# Engineering a nanobody interface with ribosomal protein uL13

The surface covered by this nanobody consisted of two loops and the neighboring helices of large ribosomal subunit protein uL13. All structures and effects described here came from computational prediction, not measurement, and real binding may differ.

Target sequence: MTKTTQAPEIKNYVIDASGRTLGRVASEAASVLLGKKSTSFVKYRLLPVRVTIENAQKLWLSERRIKGKDYTHYTGYPGGLRTTSMSDLIEKKGISEVIRRAVDGMLPRNKLRNERMKRLTITD

Starting nanobody sequence: EVQLVESGGGVVQPGGSLRLSCAASGFTFKYSGMSWVRQAPGKGPEWVSSINANGGYIMYADSVKGRFTISRDNSKNTLYLQMNSLRPEDTALYYCAKDVMYDEPFDRSSQGTLVTVSS

Here is the predicted structure of the unmutated complex.
């Protein structure tokens, strides 16, 4: 558990999304959140890092990628699988949500996942 | 089904200007980052310029910076290249490319439009 009060040595890593692909930006952000960019790596603890991804609107996305990507969501009922296209997601929630979901998909499925995602900020 | 049709090429004298157009169909143009590529006789393809889907990110090769301007009109599904201060070394077949950035491999899938700069 990480306190919400200020901690010493919190580092904010800034990633510029301008002209970069979704996968590379998301992979870099995930790597920083996992501590692979720091000598202070601690496997079982939330690291004192934050990641800010800037210029999300300048991300390079291809038409092939946008049309070829669907997001699935299970409503919890039988036959309740729902699919959202990337184009619908962009229109409804913006490119920032696409980036956020890409980063989330690259983090290990463990108890720190949600807290690591809280350390991610994405701006246009 | 994807179609890219270039136009606007021709013969001009050094220092002249041309505006190239690339008409796109068969895909959702507004979601595609686009590039201009040129190929001079006897040479391999050379990236010229790229523009992202909404026009907010633009890059140029060093050899054309300050002389060429890439733009797009997503309502007309058209990509443009305004070429000013043309030089003999700009002589090439120009074509547009879908979803390709400056550092990616690309294959020509269109005929292109020929630009000849000679006195």
């Amino acid at each position: 558990m990480t306190k919400t009060t200020q901690a010493p040595e919190i580092k904010n890593y800034v990633i510029d999304a301008s002209g970069r692909t979704l996968g590379r930006v998301a992979s870099e952000a995930a790597s920083v959140l996992l501590g692979k960019k720091s000598t202070s790596f601690v496997k079982y603890r939330l690291l004192p890092v934050r990641v800010t991804i800037e210029n999300a609107q300048k991300l390079w996305l291809s038409e092939r990628r946008i049309k070829g990507k669907d997001y699935t969501h299970y409503t919890g009922y039988p036959g309740g699988l729902r699919t959202t296209s990337m184009s619908d997601l962009i229109e409804k929630k913006g490119i920032s949500e696409v980036i956020r979901r890409a980063v989330d998909g690259m983090l290990p499925r463990n108890k720190l996942r949600n807290e690591r995602m809280k350390r991610l900020t994405i701006t246009d | 089904e994807v179609q890219l049709v270039e136009s606007g090429g021709g013969v001009v004298q050094p220092g002249g200007s041309l505006r190239l157009s690339c008409a796109a169909s068969g895909f959702t143009f507004k979601y595609s980052g686009m590039s201009w590529v040129r190929q001079a006789p006897g040479k391999g393809p050379e990236w010229v310029s790229s523009i992202n889907a909404n026009g907010g990110y633009i890059m140029y090769a060093d050899s054309v910076k300050g002389r060429f301007t890439i733009s797009r009109d997503n309502s007309k599904n058209t990509l443009y290249l305004q070429m000013n201060s043309l030089r003999p070394e700009d002589t090439a077949l120009y074509y547009c490319a879908k979803d390709v950035m400056y550092d990616e491999p690309f294959d020509r899938s269109s005929q292109g439009t020929l630009v000849t700069v000679s006195s």

Numbering runs sequentially along each chain and follows no antibody scheme. In the starting model, binder Ser50, Asn52 and Met101 gathered around target Trp60. Binder Phe27, Thr28, Tyr31, Lys98 and Asp99 met target Glu63, with Lys98 supplying a salt bridge. Each variant carried one binder mutation and was compared with its parent, the best design up to that point.

## Around target Trp60

Met34→Tyr replaced a methionine that only grazed target Trp60. Versus the parent, the variant was predicted to bind worse. It could not be placed reliably on the target, so its contacts were unknown. A rigid ring may have fitted poorly where the flexible methionine had been.

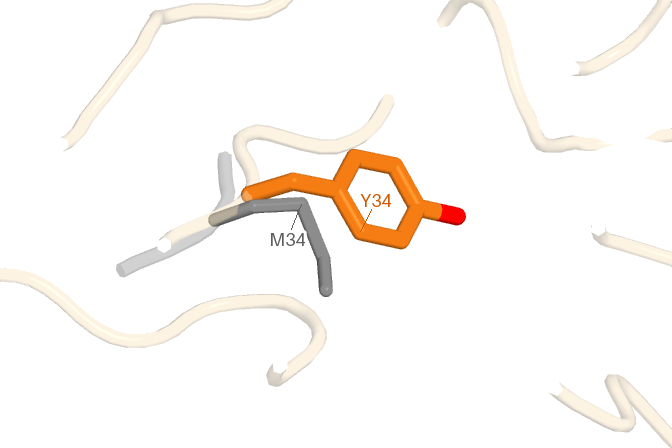
Met34→Tyr, with no target residue near enough to draw; close-ups show the old side chain in gray, the new in orange and target residues in blue. Dashes in these pictures mark polar contacts in a single prediction; only those that persist from model to model count as bonds in the text.

Met101→Glu altered a CDR3 residue that lay against target Gly19 and Trp60. Taken on its own, the mutation appeared to disfavor binding in the prediction. No dependable binding geometry emerged. A carboxylate on a short chain was probably a poor substitute for nonpolar surface beside the indole ring.

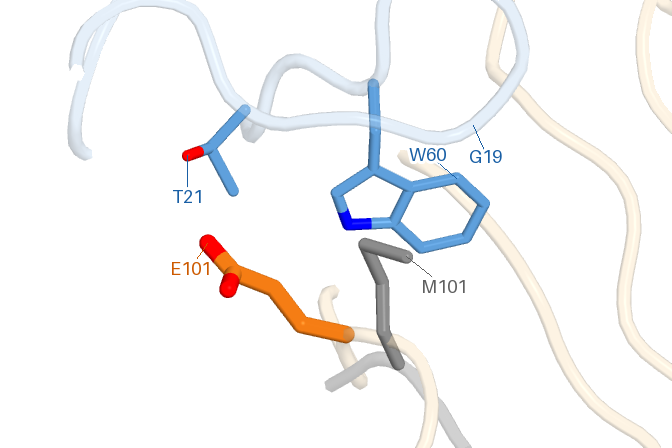
Met101→Glu with target Gly19, Thr21 and Trp60.

Ile51→Phe enlarged a residue at the base of CDR2 that had only marginal contact with target Trp60. The mutation weakened the predicted interaction and left the nanobody's placement uncertain. This position usually faces the nanobody core, where a phenyl ring could have displaced its neighbors, Ser50 and Asn52.

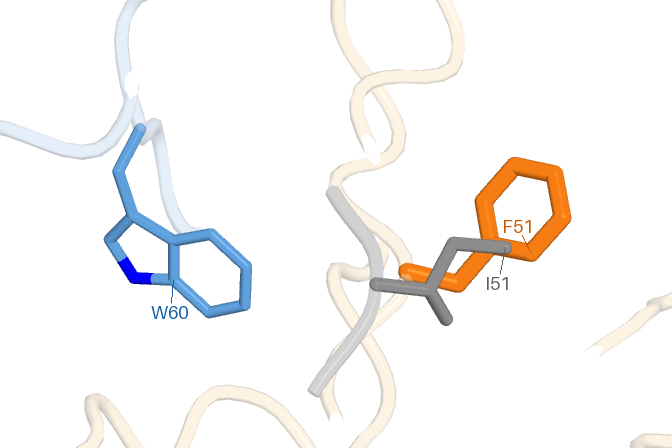
Ile51→Phe with target Trp60.

Asn52→Gln added one methylene to a side chain resting on target Trp60. In the model, this mutant looked like a step backward. There was no trustworthy complex to inspect, but because the amide was retained, the extra length or flexibility was the likely problem.

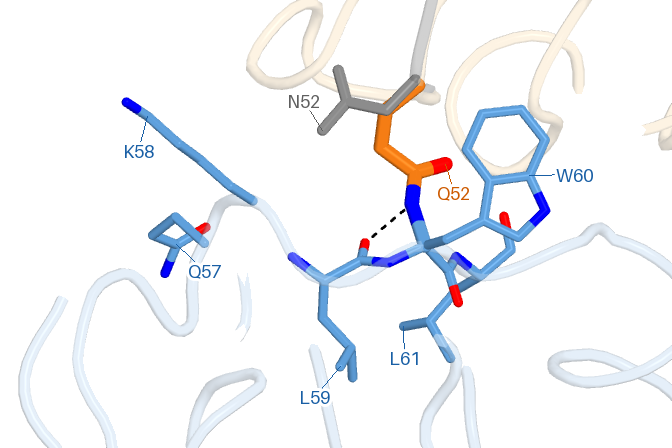
Asn52→Gln beside the target loop from Gln57 to Leu61.

## The target helices and the Gln57 edge

Tyr31→Arg changed a CDR1 residue that contacted target Glu63, Ile66 and Ser87 and shared a backbone-to-backbone hydrogen bond with Glu63. For this variant, the predicted affinity declined, and no reliable arrangement of the two proteins was found. Despite the nearby glutamate, a long charged side chain may have suited the surface around target Ile66 poorly.

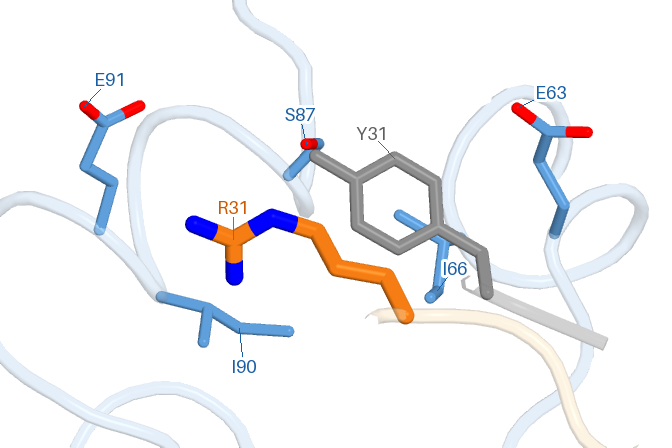
Tyr31→Arg with target Glu63, Ile66, Ser87, Ile90 and Glu91.

Asn54→Phe removed a CDR2 amide that hydrogen-bonded to the backbone of target Gln57. The variant was predicted to bind about as well as the parent, which remained the starting design. The ring lay against target Gln57, Leu61 and Ile95, while binder Met101 lost contact with target Gly19. The new nonpolar packing seemingly just repaid the losses.

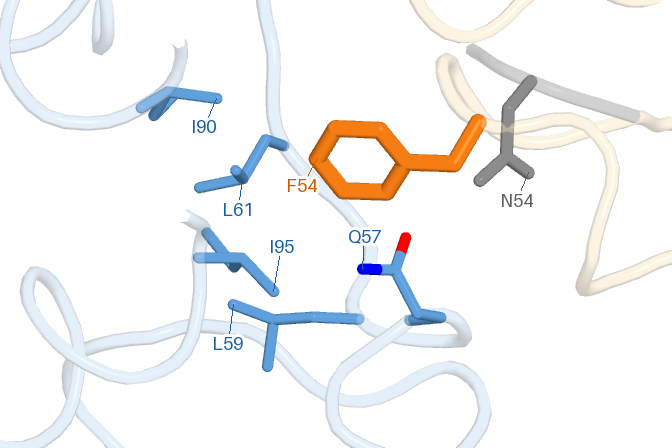
Asn54→Phe with target Gln57, Leu59, Leu61, Ile90 and Ile95.

Gly56→Ala added a methyl group where CDR2 had scarcely reached target Lys58. By itself, the mutation appeared to favor binding in the model, and the variant became the parent. Ala56 packed against target Gln57, and binder Tyr31 gained contact with target Lys67. The methyl may have filled a small gap while restraining the loop.

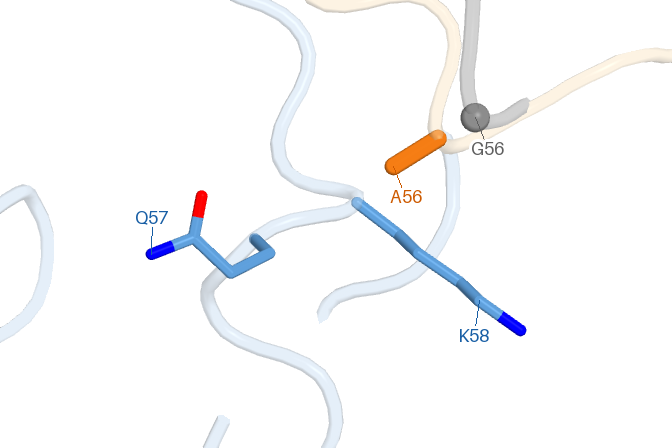
Gly56→Ala with target Gln57 and Lys58.

Tyr31→Val shortened the residue that now touched target Glu63, Ile66, Lys67 and Ser87. The mutation strengthened the predicted interaction and was carried forward. Valine kept all of that packing except with Lys67, although binder residues 28 and 31 lost their backbone hydrogen bonds to target Glu63. In exchange, binder Gly33 paired its backbone with that of target Leu61, and binder Asp99 regained a hydrogen bond to the backbone of target Arg64. A compact nonpolar side chain probably let CDR1 settle more favorably against the target loop.

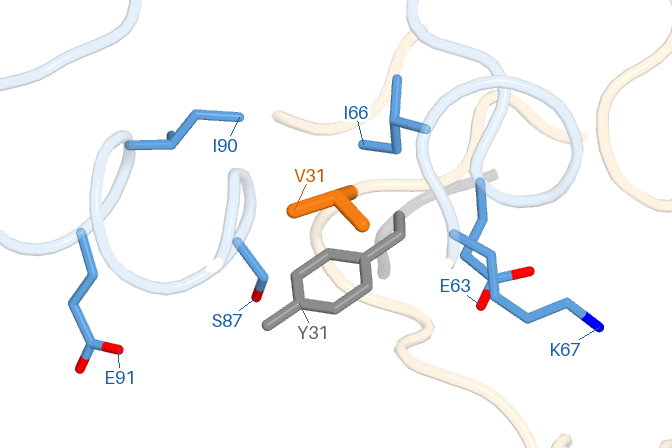
Tyr31→Val with target Glu63, Ile66, Lys67, Ser87, Ile90 and Glu91.

## The flanks of target Trp60

Ser35→Arg put a long cation at a framework position that just brushed target Trp60. In the prediction, this looked like a large step backward, and the nanobody had no well-defined position on the target. A site holding a serine may have offered neither room for arginine nor a partner for its charge.

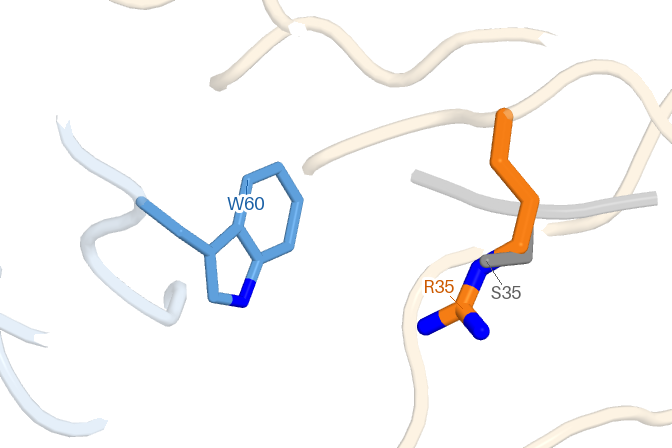
Ser35→Arg with target Trp60.

Val100→Trp enlarged a CDR3 residue in light contact with target Trp60 and Arg64. For this variant, the computed affinity declined. The new indole only skimmed target Trp60 and no longer reached Arg64. Its bulk bought no additional packing and may have been awkward for the binder loop to accommodate.

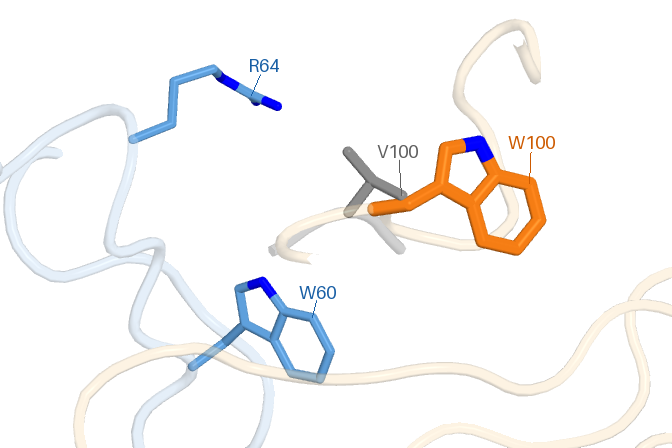
Val100→Trp with target Trp60 and Arg64.

Val100→Ile added a single carbon to the same valine, at the fringe of target Trp60 and Arg64. Versus the parent, the variant was expected to bind about equally well, and valine was retained. Both contacts stayed faint, suggesting that the added carbon buried little target surface.

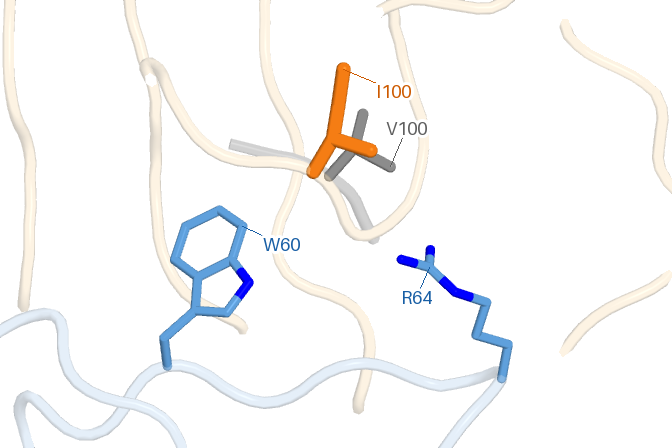
Val100→Ile with target Trp60 and Arg64.

Met101→Arg replaced a methionine that, in this parent, leaned on target Trp60. Taken alone, the mutation appeared neutral for predicted binding and was not kept. Arginine preserved the Trp60 contact and hydrogen-bonded to the backbone of target Gly19. Its aliphatic stem, longer than that of glutamate, probably stood in for methionine, while the cost of desolvating its charge may have offset the new bond.

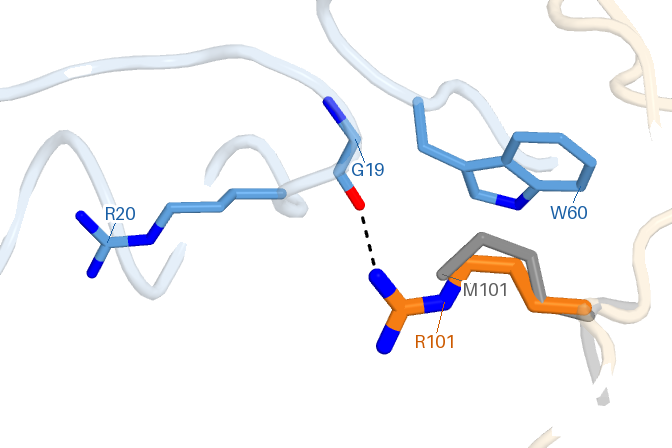
Met101→Arg with target Gly19, Arg20 and Trp60.

## Around target Leu61

Ala53→Phe introduced a ring at a CDR2 position with no consistent target contact. The mutation strengthened the modelled interaction, and this variant became the parent. Phe53 nestled against target Leu61, Ile90 and Ile95, and burial of this hydrophobic patch was the likely source of the gain. Phenylalanine at binder position 54 had reached part of the same patch, but at the price of a hydrogen bond.

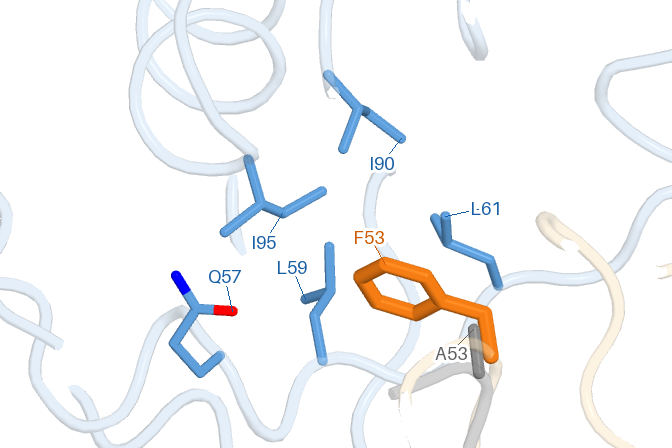
Ala53→Phe with target Gln57, Leu59, Leu61, Ile90 and Ile95.

Gly33→Glu gave a side chain to the residue whose backbone paired with target Leu61. This mutant looked like a major setback in the prediction. The glutamate packed against target Trp60 and Leu61 and hydrogen-bonded to the backbones of Leu61 and Ser62 and to the Ser62 side chain. Binder Tyr57 also reached target Trp60. However, binder Phe27 and Val31 both lost contact with target Glu63, and Val31 with target Ile66. The glutamate probably wedged CDR1 away from the helix while burying a charge, costs that its new contacts could not repay.

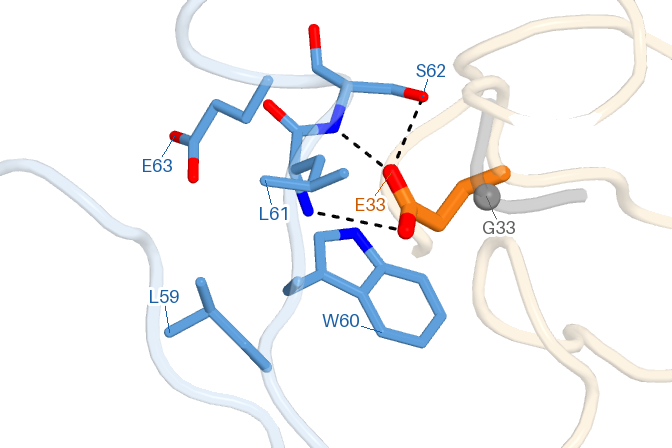
Gly33→Glu beside target residues Leu59 to Glu63.

## CDR3 and the target arginines

Val100→Leu lengthened the valine that lightly touched target Trp60 and Arg64 and moved its branch point outward. For this variant, the predicted affinity held steady, and the parent was unchanged. Leucine kept only a glancing contact with target Trp60. The position seemed to accept moderate aliphatic side chains without gaining from them.

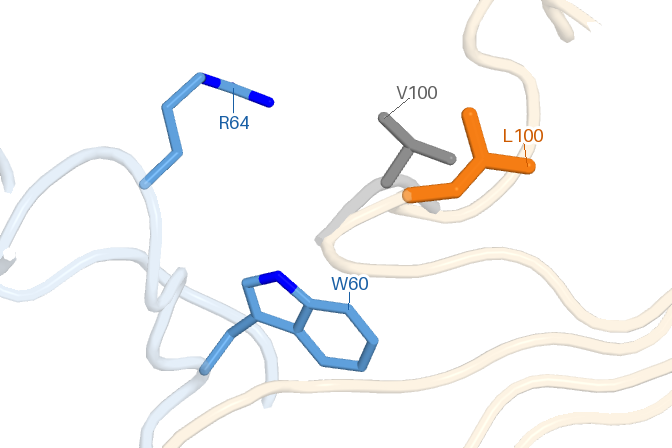
Val100→Leu with target Trp60 and Arg64.

Glu104→Asp shortened an acid that formed a salt bridge with target Arg65. Versus the parent, the variant was predicted to bind about equally well, and glutamate was retained. Aspartate made no persistent target contact, and binder Asp99 stopped packing against target Arg64. The contacts did not explain the neutral result, although salt bridges exposed to water often contribute little.

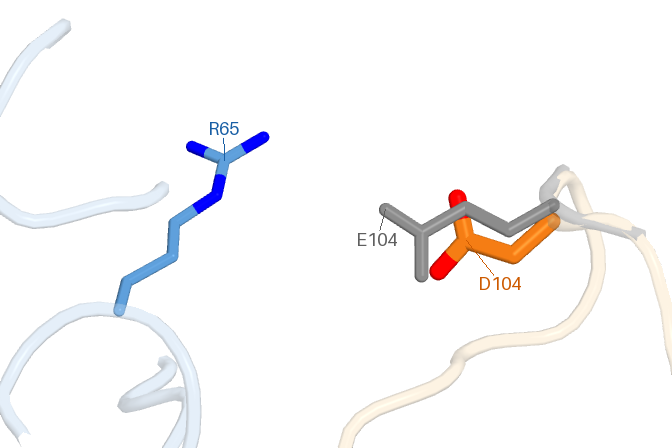
Glu104→Asp with target Arg65.

## The interface as a whole

The best design carried Tyr31→Val/Ala53→Phe/Gly56→Ala. It was predicted to bind far better than the starting nanobody, and its interface was modelled with confidence.

Final nanobody sequence: EVQLVESGGGVVQPGGSLRLSCAASGFTFKVSGMSWVRQAPGKGPEWVSSINFNGAYIMYADSVKGRFTISRDNSKNTLYLQMNSLRPEDTALYYCAKDVMYDEPFDRSSQGTLVTVSS

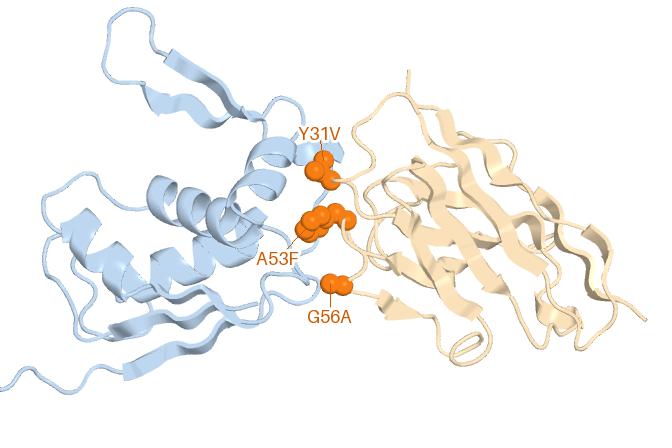
The final complex, with the target in pale blue, the binder in pale orange and side chains that differ from the start as orange spheres.

The predictions favored a binder that engaged target Trp60, target Glu63 and the adjacent hydrophobic patch together. Binder Ser50, Asn52 and Met101 lined Trp60, with the short amide of Asn52 also bonding to the backbones of target Gln57 and Leu59. Position 101 accepted methionine or arginine, both long and flexible. Binder Phe27, Lys98 and Asp99 held target Glu63 through packing, a salt bridge and a bond to its backbone, and compact, nonpolar valine was preferred alongside them at position 31. An aromatic ring at binder position 53 covered target Leu61, Ile90 and Ile95, while binder Asn54 and Ala56 met target Gln57, and binder Tyr57 lay over target Ser18, Gly19 and Lys58.

The predictions disfavored the larger side chains tried at binder positions 34, 51 and 52, tryptophan at 100, arginine at 31 and glutamate at 101. Most strongly, they favored keeping binder Gly33 and Ser35 over the bulkier, charged residues tried there, probably because small residues let the nanobody lie close against the target loop.